Student: The target is pullulanase from Bacillaceae, possibly one domain of it: MYKYGFTDYFEGSLRFTGYDVVQVGPWTNVYISFEVENVEILPEGLHEPSALAVYDANGELQEIIAHDEGVDCEYKFTDKEKDQINDYLLQINSKLEKE

The starting minibinder is: EDAREFIVELVERALRSGEAKRYRLRSPQGVIYKLRIRKEDGSRVTLVILRHGDEYYVLARFERREPRSASATFTEEEAEELIERLDRLLNR

Tutor: All structures and binding effects here are computed, not measured.

Student: The first round is L25W+L50P+L59P. Binder Leu25 touches target Asp72, Leu50 touches Val24 and Trp27, and Leu59 touches Val22 and Val24. Is predicted binding gained or reduced?

Tutor: Greatly reduced, with no reliable bound structure. The prolines probably disrupt two strands, though Trp25 may contribute. The starting design remains our template.

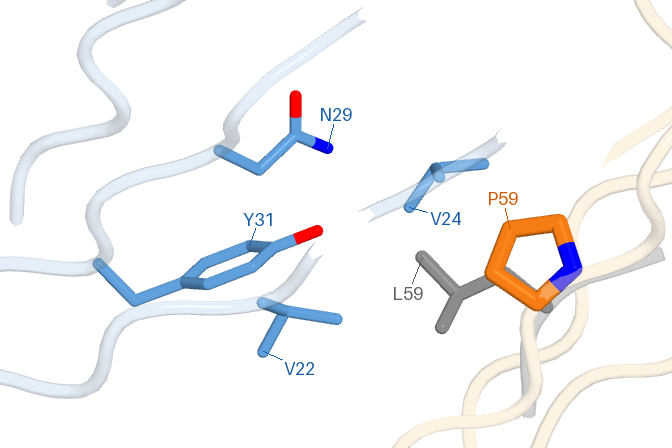
L59P overlaid on the template's pose near target Val22 and Val24, with the old side chain gray, the new orange and the target blue. Dashes in these pictures mark polar contacts in a single prediction; the text counts only contacts that most of the models share.

Student: In K34L+V45A+E66K, only binder Lys34 has steady contacts, touching target Val71 and salt-bridging Asp72. True or false: predicted binding falls below the template's.

Tutor: False; it's about the same, so the template stays. Leu34 keeps the Val71 contact, and binder Tyr57 gains target Trp27. The salt bridge seems dispensable.

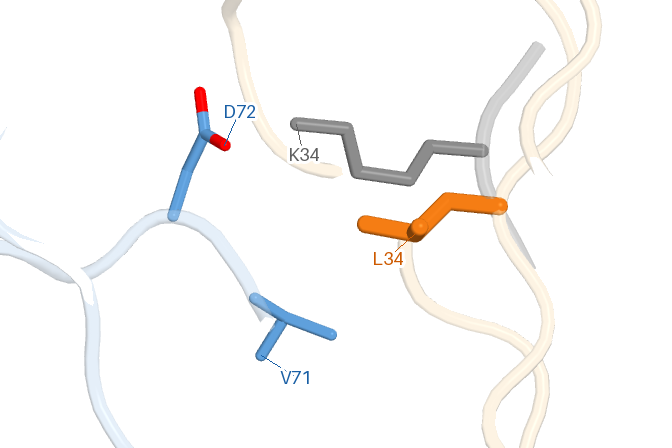
K34L beside target Val71 and Asp72.

Student: R36S+L50Y+L59F+R61L replaces two strand leucines, plus Arg36, against target Val71, and Arg61, which pairs with target Asp20 and touches Tyr31. Does it hurt or help predicted binding?

Tutor: It hurts badly, and no convincing complex forms. Aromatic crowding or the lost arginines could be responsible.

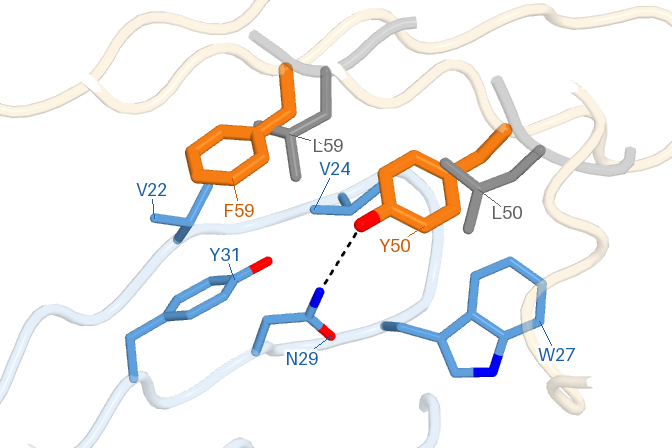
L59F+L50Y near target Val22, Val24 and Trp27.

Student: Q29R+R44S+L50Q+R61H revisits Leu50 and Arg61. Binder Gln29 touches target Trp27 and Val54 and hydrogen-bonds to Asn29; Arg44 holds target Glu48 and Glu69. Is this a poorer predicted binder?

Tutor: Yes, far poorer, without a dependable pose. It may remove too many polar and hydrophobic contacts together.

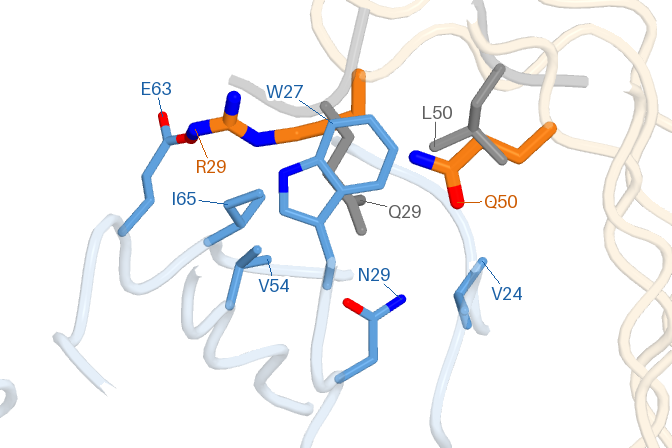
Q29R+L50Q near target Val24, Trp27 and Asn29.

Student: Next is R26L+P28L+R36V+T46Y. Binder Pro28 meets target Glu63 and Arg36 meets Val71, while Arg26 grazes target Asp72, and Thr46 grazes Gly70 and Val71. Is modelled binding gained or reduced?

Tutor: Sharply reduced, with the binder's placement uncertain. Trading arginines for hydrophobic residues probably suits this acidic surface poorly.

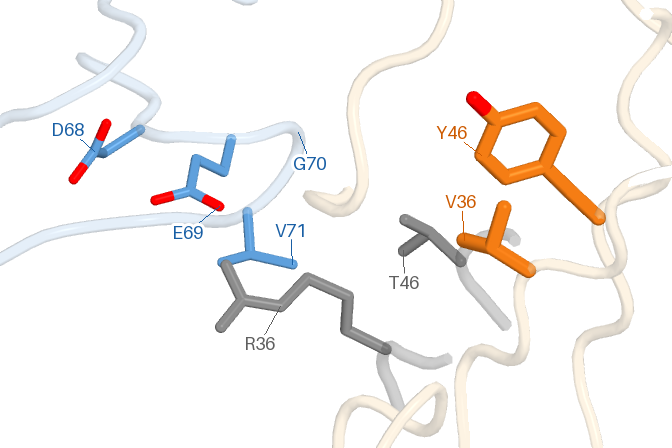
R36V+T46Y overlaid on the template's pose near target Glu69, Gly70 and Val71.

Student: P28V+K34R+R51Y+R61P changes three contacts we've met, plus binder Arg51, which has no steady partner. True or false: predicted binding weakens.

Tutor: True, greatly, and no trustworthy pose emerges. Pro61 cannot pair with target Asp20 and may distort its strand, but no swap is isolated.

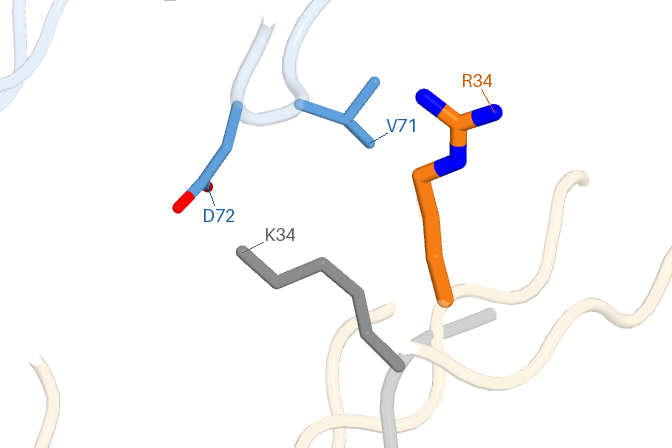
K34R overlaid on the template's pose beside target Val71 and Asp72.

Student: Q29H+R51Y+E63K revisits binder Gln29 and Arg51, and adds its Glu63, which skims target Gly70. Say whether that hurts or helps in the model.

Tutor: It hurts greatly, leaving no credible complex. Perhaps histidine cannot reproduce glutamine's hydrogen bond to target Asn29, though Tyr51 is also suspect.

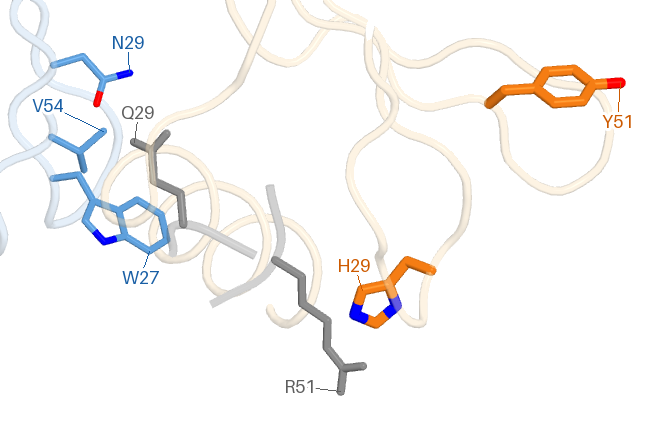
Q29H+R51Y overlaid on the template's pose near target Trp27, Asn29 and Val54.

Student: R26Q+R38H+R61N+E63D alters two glancing contacts and two salt bridges, from Arg38 to target Glu69 and Arg61 to target Asp20. Is it a poorer predicted binder?

Tutor: Yes, poorer. His38 only brushes Glu69, while Asn61 touches and hydrogen-bonds to target Tyr31. That apparently cannot replace two charge pairs.

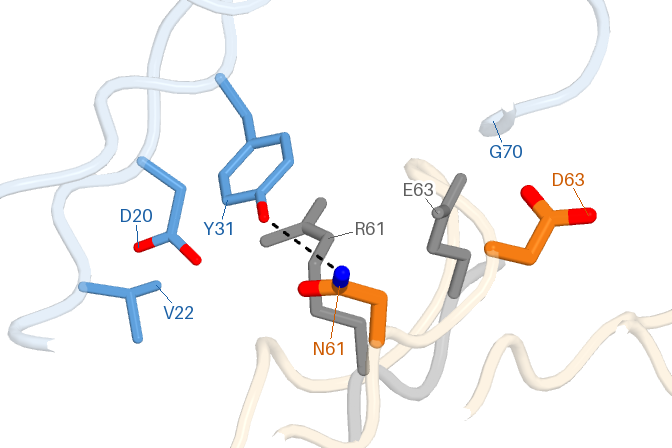
R61N+E63D near target Asp20, Tyr31 and Gly70.

Student: K34N+L50Y+R64Y replaces Lys34 and Arg64, paired with target Asp72 and Glu48, and Leu50, against target Val24 and Trp27. Is predicted binding gained or reduced?

Tutor: Neither; it's roughly unchanged, and the template stays. Tyr50 keeps leucine's partners and hydrogen-bonds to target Asn29, possibly offsetting the two lost salt bridges.

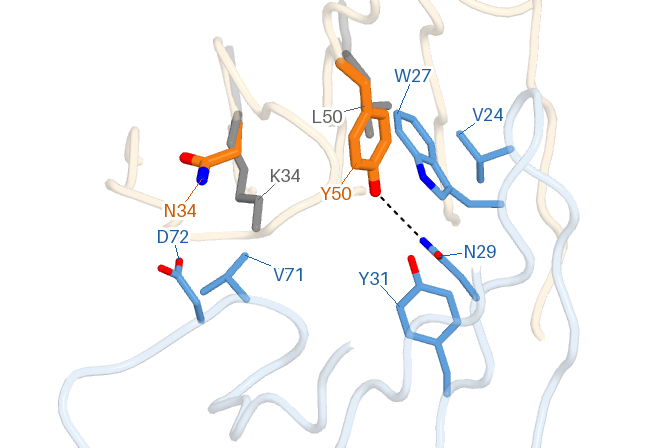
L50Y+K34N near target Trp27, Asn29 and Asp72.

Student: In R24E+L25S+H52D+R68M, binder Leu25 rests on target Asp72, and His52 on target Pro26 and Trp27; neither arginine has a steady partner. True or false: predicted binding declines.

Tutor: False; it's far better, and this becomes the template. Glu24 and Ser25 graze Asp72, Asp52 grazes Pro26, and Met68 has no steady partner. Elsewhere, binder Arg26 gains a hydrogen bond to target Cys73's backbone, and Pro67 meets target Asp20. The smaller Ser25 may let its loop settle, but no single swap earns the credit.

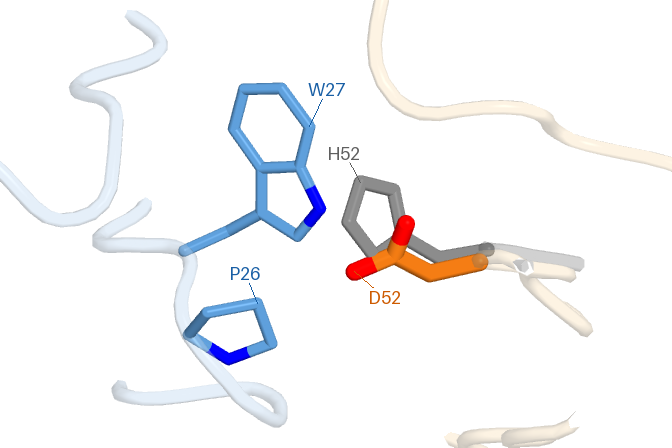
H52D beside target Pro26 and Trp27.

Student: Now A3V+L50I+S71V. Binder Ala3 lacks steady contacts, Leu50 and Ser71 touch target Val24, and Ser71 hydrogen-bonds to target Gln23's backbone. Does this hurt or help predicted binding?

Tutor: Neither, so it isn't kept. Val3 has no partner, Ile50 skims target Val24 and Trp27, and Val71 retains Val24 without the hydrogen bond, which seems nonessential.

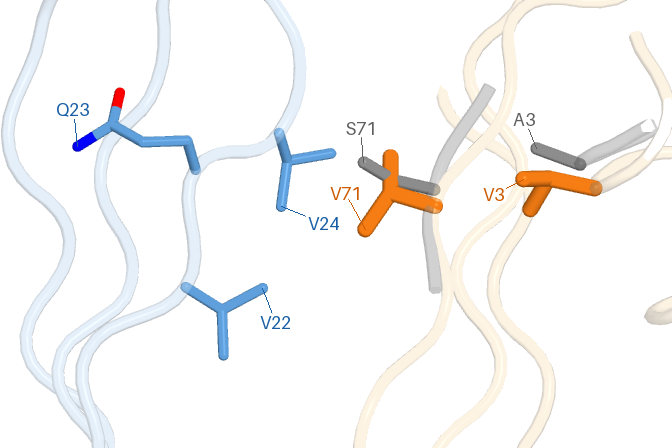
S71V+A3V with target Val22, Gln23 and Val24.

Student: In L50I+P67K+A70L, binder Leu50 touches target Val24, Pro67 touches target Asp20, and Ala70 has no steady contact. Is this a poorer predicted binder?

Tutor: No, a better one, and our new template. Ile50 makes only light contact, and Lys67 and Leu70 nothing steady. However, binder Arg36, Leu59 and Arg64 gain contacts with target Glu69, Val22 and Glu48, respectively, suggesting an indirect improvement in fit.

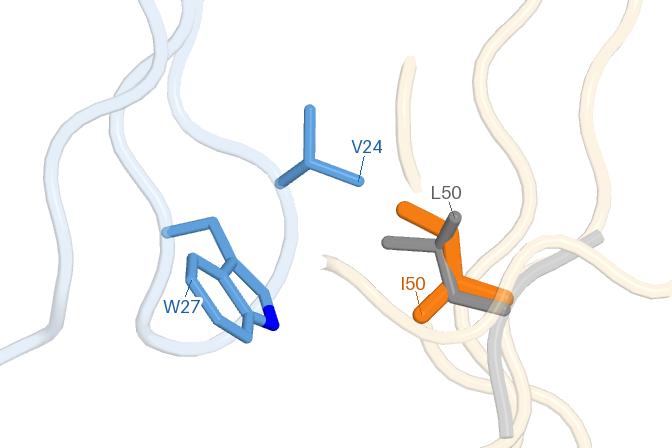
L50I beside target Val24 and Trp27.

Student: Consider S25K+R36K+R64K. Binder Ser25 grazes target Asp72, Arg36 touches target Glu69 and Val71 and hydrogen-bonds to Glu69's backbone, and Arg64 pairs with Glu48. True or false: modelled binding drops.

Tutor: True, it drops, although the lysines salt-bridge target Glu74, Glu69 and Glu48. Hydrogen bonds from binder positions 26 and 36 disappear, as does some packing by Pro28 and Leu59. Charge alone seems insufficient.

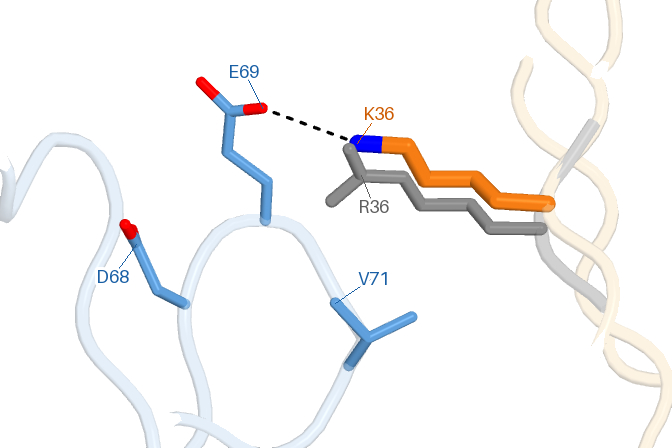
R36K near target Glu69 and Val71.

Student: S17E+S43T+A60V changes three binder residues without steady target contacts. Say whether it hurts or helps predicted binding.

Tutor: It hurts. The replacements lack steady contacts too, so the cause is unclear. Elsewhere, despite some new contacts, binder Leu59 loses target Val22 and Arg64 loses Glu48.

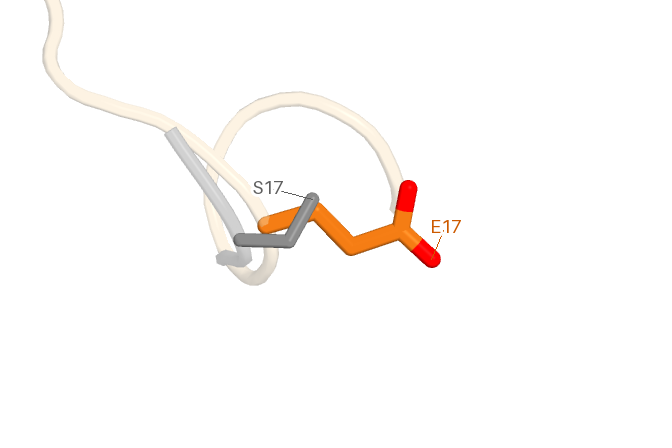
S17E, with no target residue close enough to draw.

Student: S25I+R26E+R36K+R44Q revisits Ser25 and Arg36. Binder Arg26 has a backbone hydrogen bond with target Asp72, and Arg44 holds target Glu48 and Glu69. Is this a poorer predicted binder?

Tutor: Yes, much poorer. Ile25 touches Asp72, Lys36 pairs with Glu69, and Gln44 still bonds to Glu69's backbone, but Glu26 disengages and position 44 loses its salt bridge. Reduced positive charge beside acidic loops is a plausible cause.

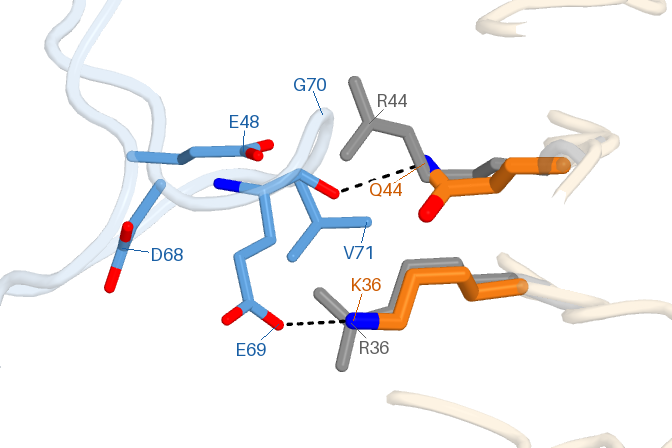
R36K+R44Q near target Glu48, Glu69 and Val71.

Student: Take Y23F+P28F+Q29F+L59F. On the target, binder Tyr23 touches Val71; Pro28 touches Val54 and Glu63; Gln29 touches Trp27, Asn29 and Val54; and Leu59 touches Val22 and Val24. Is predicted binding gained or reduced?

Tutor: Greatly reduced. Phe23 keeps its contact and Phe59 adds target Tyr31, but Phe28 merely brushes Glu63, and Phe29 trades target Trp27 and Asn29 for Gln62 and Glu63. The loop probably needs its original shape and hydrogen bond.

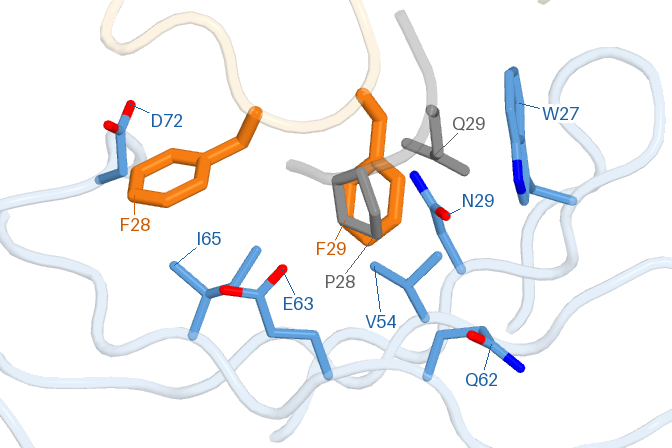
Q29F+P28F near target Trp27, Asn29, Val54 and Glu63.

Student: Which design comes out best?

Tutor: The one carrying R24E+L25S+H52D+R68M and L50I+P67K+A70L, predicted to bind far better than the start, with a confidently modelled interface: EDAREFIVELVERALRSGEAKRYESRSPQGVIYKLRIRKEDGSRVTLVIIRDGDEYYVLARFERREKMSLSATFTEEEAEELIERLDRLLNR

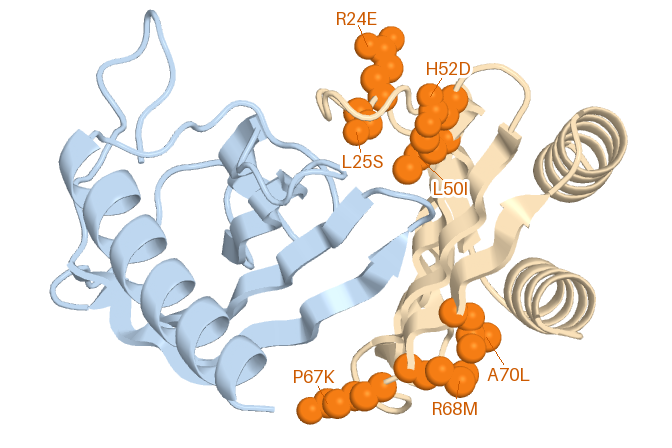
The final complex, with the target pale blue, the binder pale orange and changed side chains as orange spheres.

Student: What does this target want from a binder?

Tutor: The predictions favor arginines facing its acidic residues: binder Arg36, Arg38 and Arg44 around target Glu69 and Glu48, and Arg61 at target Asp20. They favor hydrophobic Leu59 on target Val22 and Val24, with Tyr57 alongside, and a binder loop offering Arg26's backbone hydrogen bond, compact Pro28 and polar Gln29. Binder positions 34, 50 and 71 tolerate some swaps, and small polar residues fit at 25 and 52.

They disfavor strand prolines, bulky aromatics at 28 and 29, and replacing those central arginines, even with lysine at 36. Because the swaps come in groups, each preference remains an inference.